# Side-chain recognition between a minibinder and a bacterial ABM domain

The target is a bacterial ABM domain-containing protein, and the sequence used here may be a single domain of it. Its binding site combines a helical surface, a largely nonpolar loop and a strand whose backbone is available for pairing.

Target sequence: MSKVSMVGKITCKDGQGDAMEAVFADMVAACKDESGLEIYSYHRGDNNTYWFFALMTNQEAMKGHGQNDAMKQAMAAFGSVMAAPPEMHVTTPVVANGFDC

Starting minibinder, 94 residues: LKLDIELKEGMSLKEFKRLVEENLKRNGIDAEVKLEGDELSVKFKFTEESVNFVFKLLGAAFIFAFKKGGEEATSTYDEEKKILTIKIKVTNPN

Co-folded model of the target and the binder:
């Protein structure tokens, strides 16, 4: 059974990039002990846009990620820095170097 | 804004739709909620005050979709109209 991934886009308010990246750092730190979260990364793009990737071993790991209270608490800071709701897609990895699908 | 959705074992897609509608109404959010067979679509206008509500709603929708053999789960945003669309499509809607 293939692993589960998520790709997403997060849009930051003008001038709030440092604060947005601090929220990402808190979220990643809050998830460091999540069993089955194999990759969790945030990426700075152009035009106040950030992208993220999450790789979970299976659906149970994804459920656990969505129920992580420490991550939910870190996410509370998004309201002051976010310019738009997140765009997110649950995906299935089909081929990769660097991790097993 | 406050989201209160408890995902119960065996909950149908129709039951999940009703919970979503109840929570949107309770928070004063005017939304288009459509159920067509195995696909649920929720559209509403995004505001800065709704960010935490939106994250909780997305989490609940994606977890529910996975419980029902989820084939697709997405959120997309129309920046011009400021409308968020959440779509889930499941294998086991009943």
């Amino acid at each position: 059974m293939s692993k589960v991934s998520m790709v997403g886009k997060i849009t930051c308010k003008d001038g709030q990039g440092d604060a947005m990246e601090a929220v990402f750092a808190d979220m990643v730190a809050a998830c460091k002990d999540e069993s089955g979260l194999e990759i969790y990364s945030y990426h700075r793009g152009d035009n106040n846009t950030y992208w993220f990737f999450a790789l979970m071993t299976n659906q149970e790991a994804m459920k656990g990620h969505g129920q992580n209270d420490a991550m939910k608490q870190a996410m509370a800071a998004f309201g002051s820095v976010m310019a738009a709701p997140p765009e997110m897609h649950v995906t299935t990895p089909v081929v990769a170097n660097g991790f097993d699908c | 804004l406050k989201l209160d959705i408890e995902l119960k074992e065996g909950m149908s897609l129709k039951e999940f739709k009703r919970l979503v509608e109840e929570n949107l109404k309770r928070n004063g959010i005017d939304a288009e909620v459509k159920l067509e067979g195995d696909e649920l679509s929720v559209k509403f206008k995004f505001t800065e005050e709704s960010v935490n509500f939106v994250f909780k709603l997305l989490g609940a929708a994606f977890i529910f979709a996975f419980k029902k053999g989820g084939e697709e789960a997405t959120s997309t945003y129309d920046e011009e109209k400021k409308i968020l669309t959440i779509k889930i499509k499941v294998t086991n809607p009943n």

Nothing here is measured in a laboratory: every structure and every outcome is a computed prediction.

In the starting design, the binder's second helix lays V51, F55, L58, F62, I63 and F66 across a surface that includes target M6, M62, G66, F78, G79, M82, M88 and V90. The binder's third strand pairs with the backbone of target M88 and V90 through S75 and A73. Binder F46, Y77 and L84 gather around target P85 in the loop.

Each step is compared with the template, meaning the best design so far. A change is carried forward only when its variant becomes the new template.

## Step 1: Y77->S

Once Y77->S is made, the predicted interaction with the target is severely undermined. In the template, this third-strand tyrosine rests against target A84, P85 and E87. The serine variant cannot be placed reliably on the target, so its contacts are unknown. Serine is probably too small to replace the broad surface that a ring offers to proline.

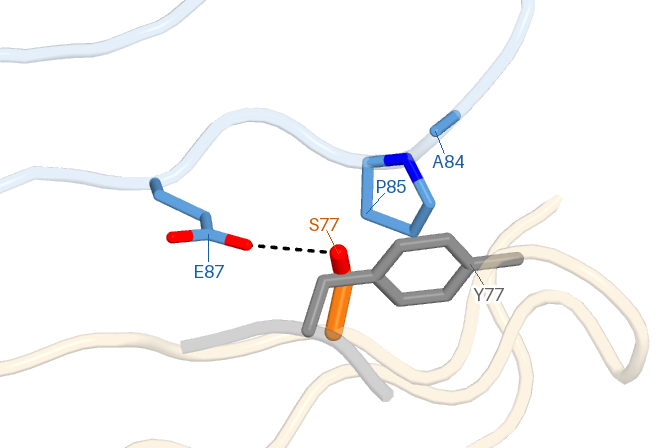
Y77->S beside target A84, P85 and E87, with the old side chain in gray, the new one in orange and target residues in blue. Throughout, dashed lines are the polar contacts of just the one model drawn; the text follows the consensus of the predictions, so the two can differ.

## Step 2: V51->M

In the V51->M variant, the modelled association is much stronger than in the template. Valine, on the second helix, reaches only target G79, whereas methionine also meets target M82 and A84. Its longer, flexible chain appears to fill nonpolar space beside the loop. Elsewhere, binder G70 gains a backbone hydrogen bond to target Q59 as binder F66 loses touch with that residue. This variant becomes the template.

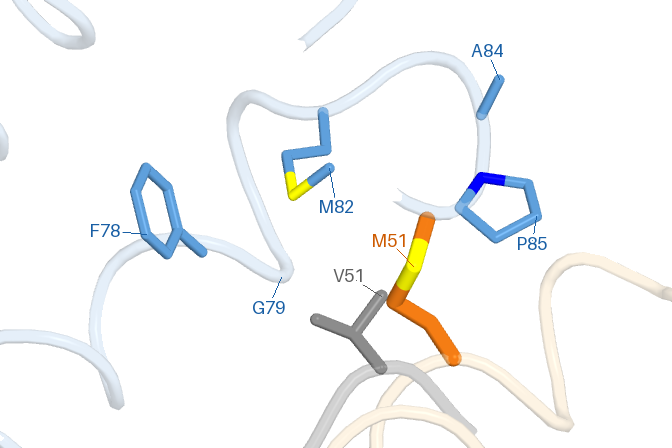
V51->M with target F78, G79, M82, A84 and P85.

## Step 3: Y77->D

For Y77->D, the prediction is greatly reduced binding. The ring that covers target A84, P85 and E87 is removed, and again no dependable arrangement of the complex emerges. Aspartate might be repelled by target E87, but neutral serine also fares badly, so loss of the ring is the simpler explanation. Tyrosine stays.

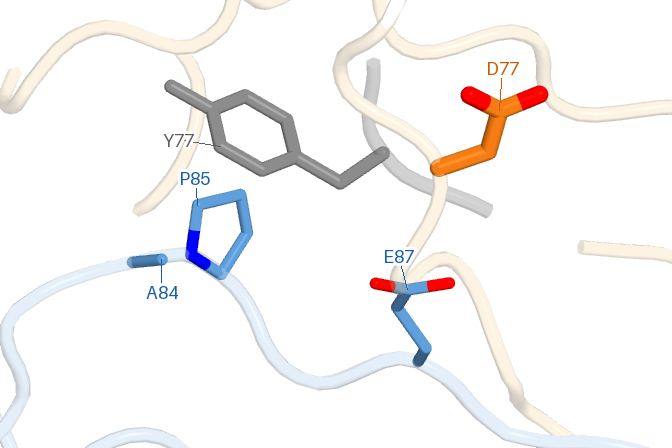
Y77->D, laid onto the template's pose, with target A84, P85 and E87.

## Step 4: F46->L

Once F46->L is made, the computed interaction is sharply weakened. Both side chains touch target P85 from a binder loop, while binder M51 trades its contact with target M82 for one with P85. A flat ring may cover the proline better and help keep the methionine in place, although these small shifts hardly explain so large a loss. Phenylalanine is retained.

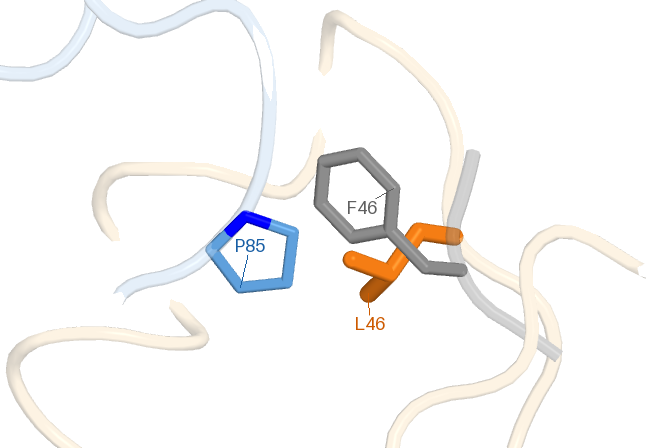
F46->L next to target P85.

## Step 5: L58->G and F66->Y

In the variant with L58->G and F66->Y, predicted binding is far weaker than in the template. Both positions lie on the second helix. Leucine sits against target P86 and M88, whereas glycine makes no lasting contact and may also loosen the helix. Tyrosine leaves target M62 and V90 for Q59, E60 and K63, forming a hydrogen bond to E60.

The hydrogen bonds from binder G70 to target Q59 and from the binder S75 side chain to target M88 disappear, as does binder I63's contact with target G66. Neither change can be blamed separately, and neither is kept.

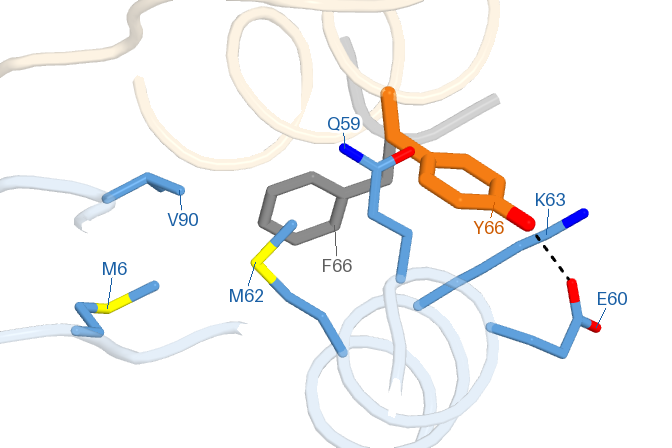
F66->Y with target Q59, E60, M62, K63 and V90.

## Step 6: M51->L

The prediction for M51->L is reduced binding. Leucine still touches target G79 and M82 but no longer reaches A84, and binder I63 parts from target G66. Since both side chains are hydrophobic, the difference probably lies in shape: leucine is branched and has a shorter reach. The template keeps methionine.

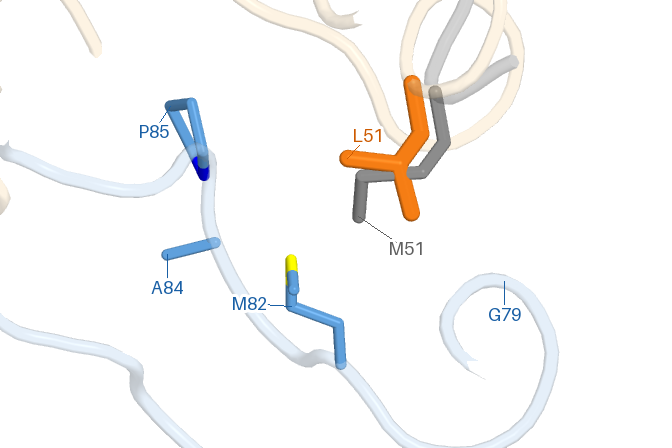
M51->L beside target G79, M82, A84 and P85.

## Step 7: M51->F

Once M51->F is made, the modelled interaction is undermined. The ring keeps methionine's contacts with target M82 and A84 but gives up G79. Added nonpolar bulk seems insufficient, perhaps because a rigid ring follows this surface less closely than a flexible chain. The change is set aside.

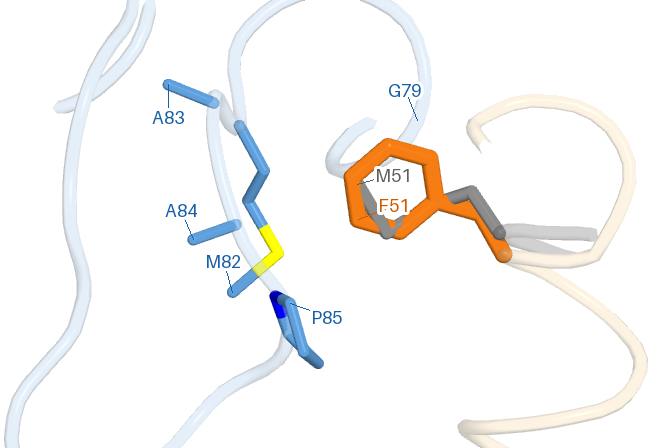
M51->F with target G79 and the target loop from M82 to P85.

## Step 8: F66->M

In the F66->M variant, binding is predicted to be about as strong as in the template. Methionine preserves the contacts with target M62 and V90 and adds Q59, while binder Y77 gains a backbone hydrogen bond to target E87. These additions bring no clear benefit, so phenylalanine remains, though its ring appears replaceable.

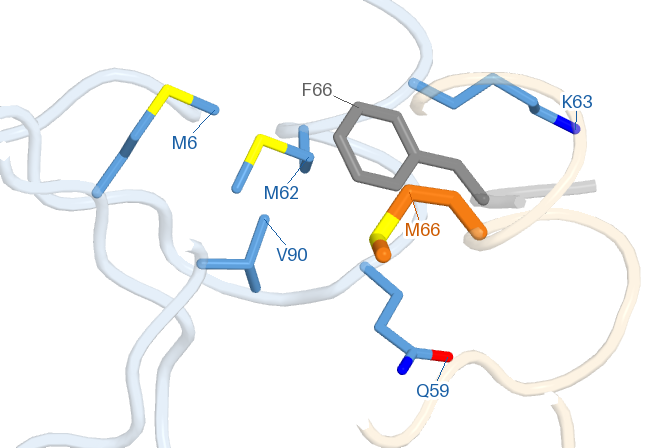
F66->M among target M6, Q59, M62, K63 and V90.

## Step 9: G70->V

For G70->V, the prediction is enhanced binding. Glycine in this binder loop offers only a backbone hydrogen bond to target Q59. Valine retains it and settles its side chain against target Q59 and V90, and binder Y77 forms a backbone hydrogen bond to target E87. A compact hydrophobic group plausibly extends the buried surface around target V90. The variant becomes the template, now carrying M51 and V70.

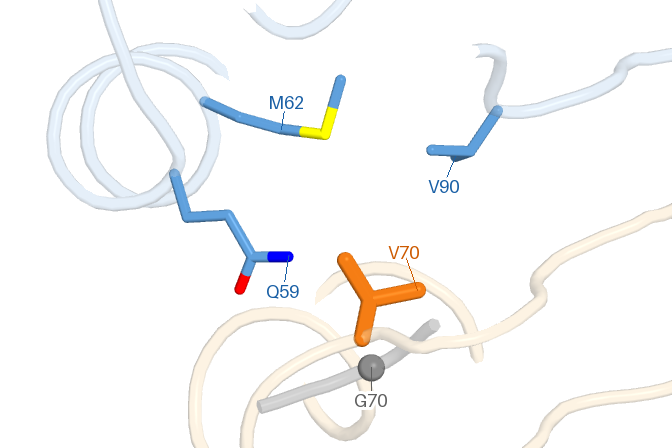
G70->V with target Q59, M62 and V90.

## Step 10: M51->Y

Once M51->Y is made, the predicted interaction is weakened. In the current template, methionine lies against target M82 and A84. Tyrosine touches both and adds a hydrogen bond to the A84 backbone, so the contacts alone do not explain the loss. As with phenylalanine, a rigid ring may fit less comfortably. Methionine stays.

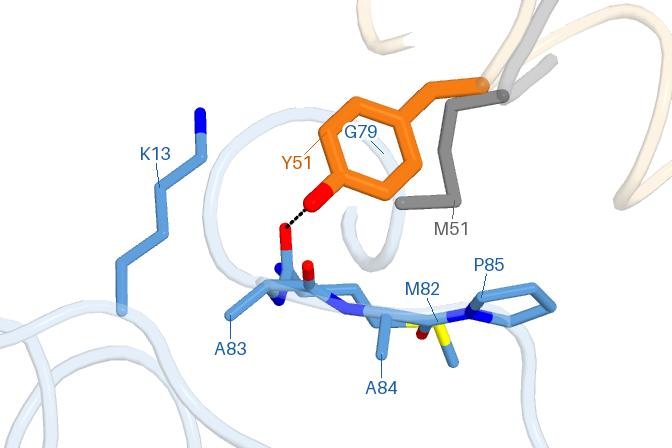
M51->Y with target K13, G79, M82, A83, A84 and P85.

## Step 11: I63->K

In the I63->K variant, the computed association is about as strong as in the template. This second-helix position loses its contact with target G66 and brings a positive charge near target K72. Flexible lysines in water may be able to soften such repulsion. With no advantage, the change is not kept.

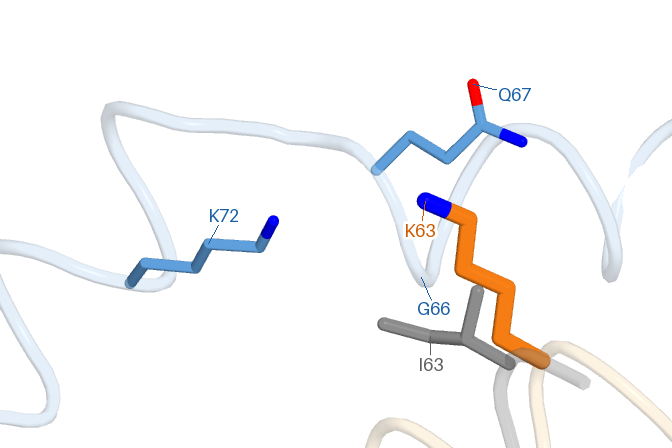
I63->K near target G66, Q67 and K72.

## Step 12: V70->S

V70->S is predicted to reduce binding. Serine preserves the backbone hydrogen bond to target Q59 but loses valine's packing against target Q59 and V90. Binder Y77 also loses its backbone hydrogen bond to target E87. The pattern resembles that of glycine, which suggests that valine's advantage comes from its nonpolar side chain. Valine is retained.

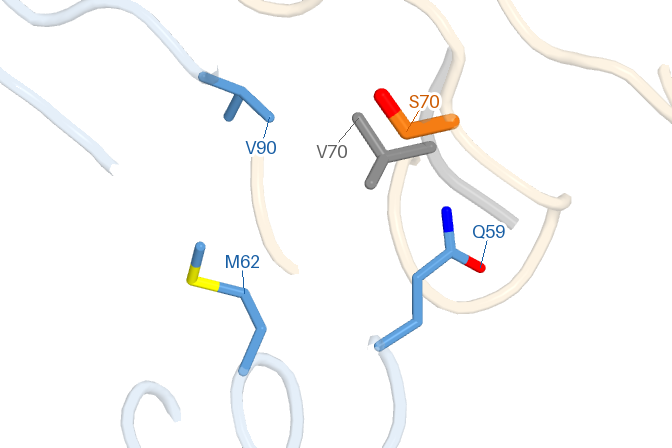
V70->S beside target Q59, M62 and V90.

## Step 13: F66->S

Once F66->S is made, the modelled interaction is essentially preserved. Phenylalanine now lies against target M62 and K63, and serine keeps only the latter. That so much bulk can go suggests the position contributes little, at least with binder V70 present. The template is unchanged.

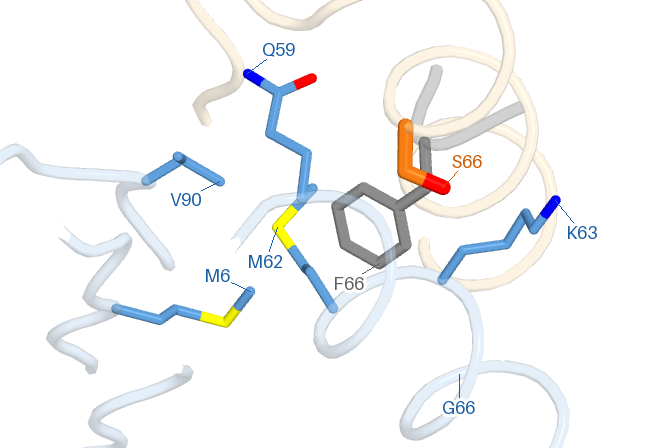
F66->S with target Q59, M62, K63, G66 and V90.

## Step 14: A73->K

In the A73->K variant, predicted binding is much weaker than in the template. Both residues touch target V90 and pair with its backbone. The losses occur elsewhere: binder I63 leaves target G66, binder V70 stops packing against target Q59, and binder Y77 loses its hydrogen bond to target E87.

These shifts may not account for the whole effect. One inference is that a long, charged chain is hard to accommodate where the paired strands meet a nonpolar surface. Alanine stays.

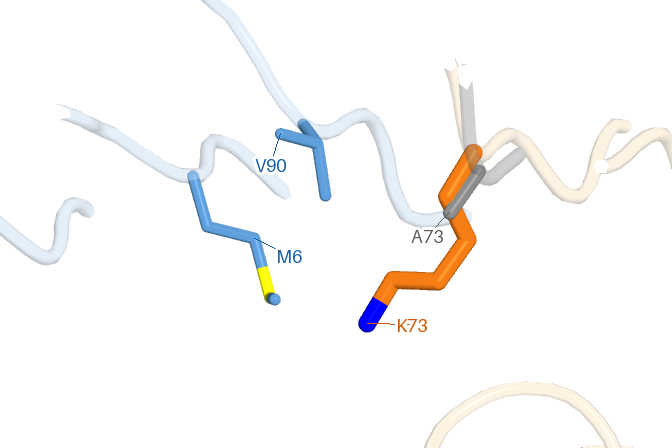
A73->K next to target M6 and V90.

## Step 15: T74->E

For T74->E, the prediction is little effect on binding. This third-strand residue remains against target H89 and gains a hydrogen bond to it. Binder M51 picks up target A83, while packing is lost between binder F55 and target P86 and between binder V70 and target Q59. Gains and losses may cancel, or competition from water may leave the new bond worth little. The change is not adopted.

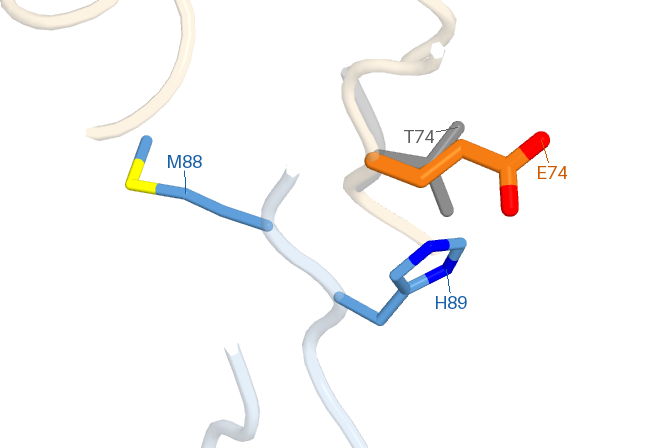
T74->E with target M88 and H89.

## Step 16: F55->R and F66->L

Once F55->R and F66->L are made, the computed interaction stays near the template's level. Binder F55, on the second helix, contacts target F78, M82 and P86. Arginine keeps F78 and forms a hydrogen bond to the backbone of target M75, plausibly using its hydrocarbon stem for one and its polar tip for the other. Leucine at binder position 66 preserves the contacts with target M62 and K63. The pair is tolerated but not carried forward.

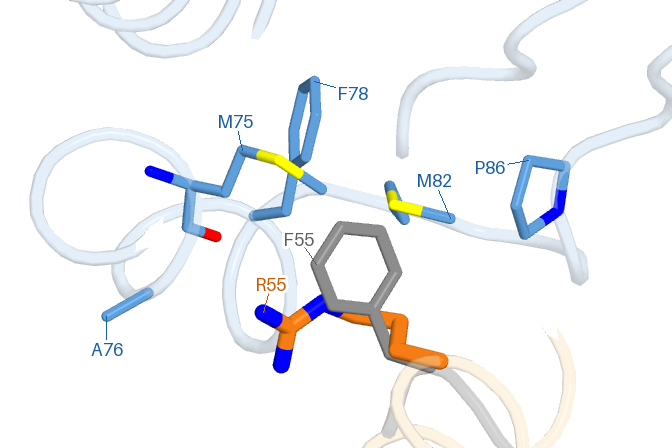
F55->R among target M75, A76, F78, M82 and P86.

## Step 17: F55->S

In the F55->S variant, binding is expected to be about as strong as in the template. Serine only grazes target M82, whereas phenylalanine covers target F78, M82 and P86. The contacts do not explain why this costs so little, a reminder that a well-packed residue can still be dispensable. The template stands.

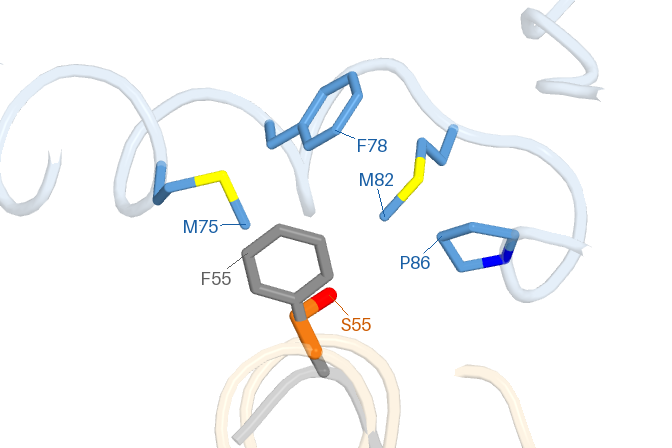
F55->S with target M75, F78, M82 and P86.

## Step 18: F55->L and T74->S

For F55->L together with T74->S, the prediction is enhanced binding. Leucine keeps the contacts with target F78, M82 and P86, and serine remains against target H89. Binder M51 regains target G79, while binder V70 ceases to pack against target Q59. Smaller side chains may let the surfaces settle together more easily, but neither change is tested alone, so the credit belongs to the pair. Both enter the template.

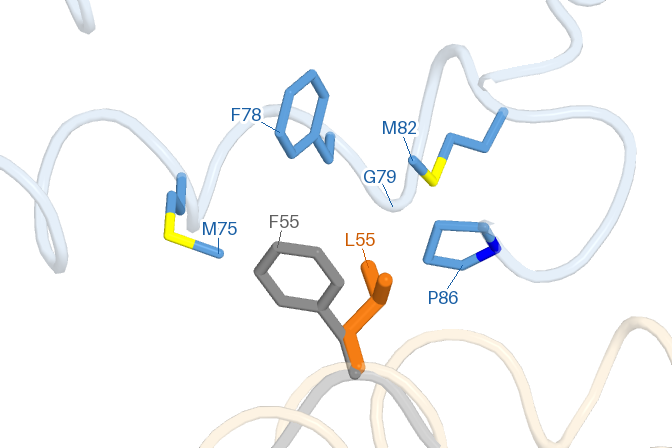
F55->L beside target M75, F78, G79, M82 and P86.

## Step 19: I63->H

Once I63->H is made, the predicted interaction is roughly preserved. Histidine leans on target Q67 in place of G66, and binder F66 also loses contact with target G66. Together with the lysine result, this suggests a position that accepts polar residues without profiting from them. Isoleucine is kept.

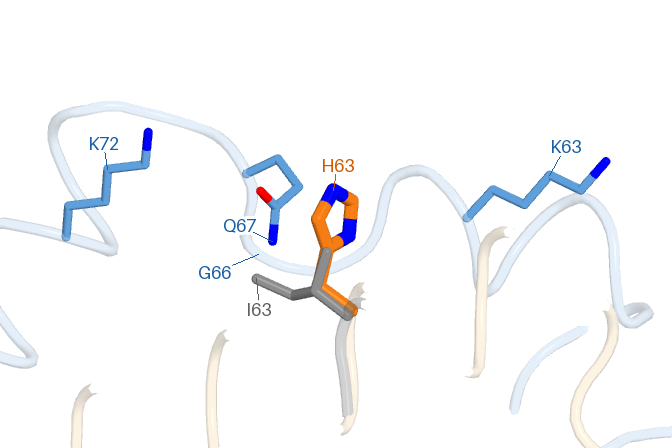
I63->H near target K63, G66, Q67 and K72.

## The resulting design

The best design in the series is that of step 18, carrying V51->M, F55->L, G70->V and T74->S. Its interface is modelled with confidence, and its predicted binding is far better than that of the start.

Final sequence: LKLDIELKEGMSLKEFKRLVEENLKRNGIDAEVKLEGDELSVKFKFTEESMNFVLKLLGAAFIFAFKKGVEEASSTYDEEKKILTIKIKVTNPN

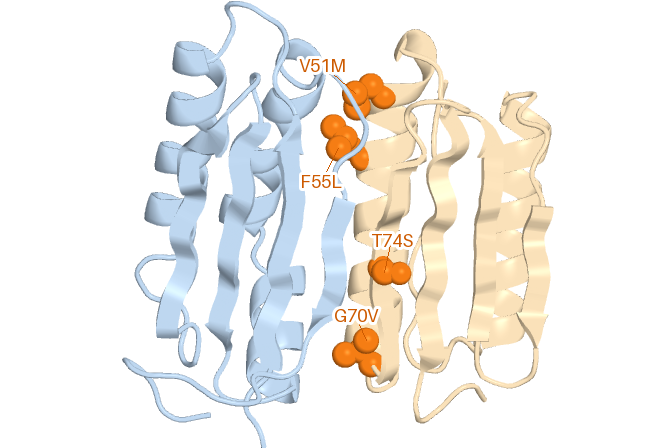
The whole final complex, with the target in pale blue, the binder in pale orange and side chains that differ from the start as orange spheres.

## What this target wants from a binder

The predictions favor close, largely nonpolar coverage of the target loop from M82 to P86. Binder F46 and Y77 supply aromatic rings against target P85, and the smaller replacements tried there are very costly. At binder position 51, flexible methionine outperforms branched valine and leucine as well as aromatic phenylalanine and tyrosine.

Along the target strand, the favored designs keep the backbone pairing of binder A73 and S75, with small alanine at 73 and a compact hydrophobic residue at 70 beside target V90. Binder L55 and S74 are favored as a pair. Binder F62 and L84 also sit in the interface, but their importance is untested.

Binder positions 55, 63, 66 and 74 each tolerate some variety, and an extra hydrogen bond is no guarantee of better predicted binding. The predictions argue against removing the rings at binder positions 46 and 77, placing lysine at 73, using glycine or serine at 70, and combining glycine at 58 with tyrosine at 66.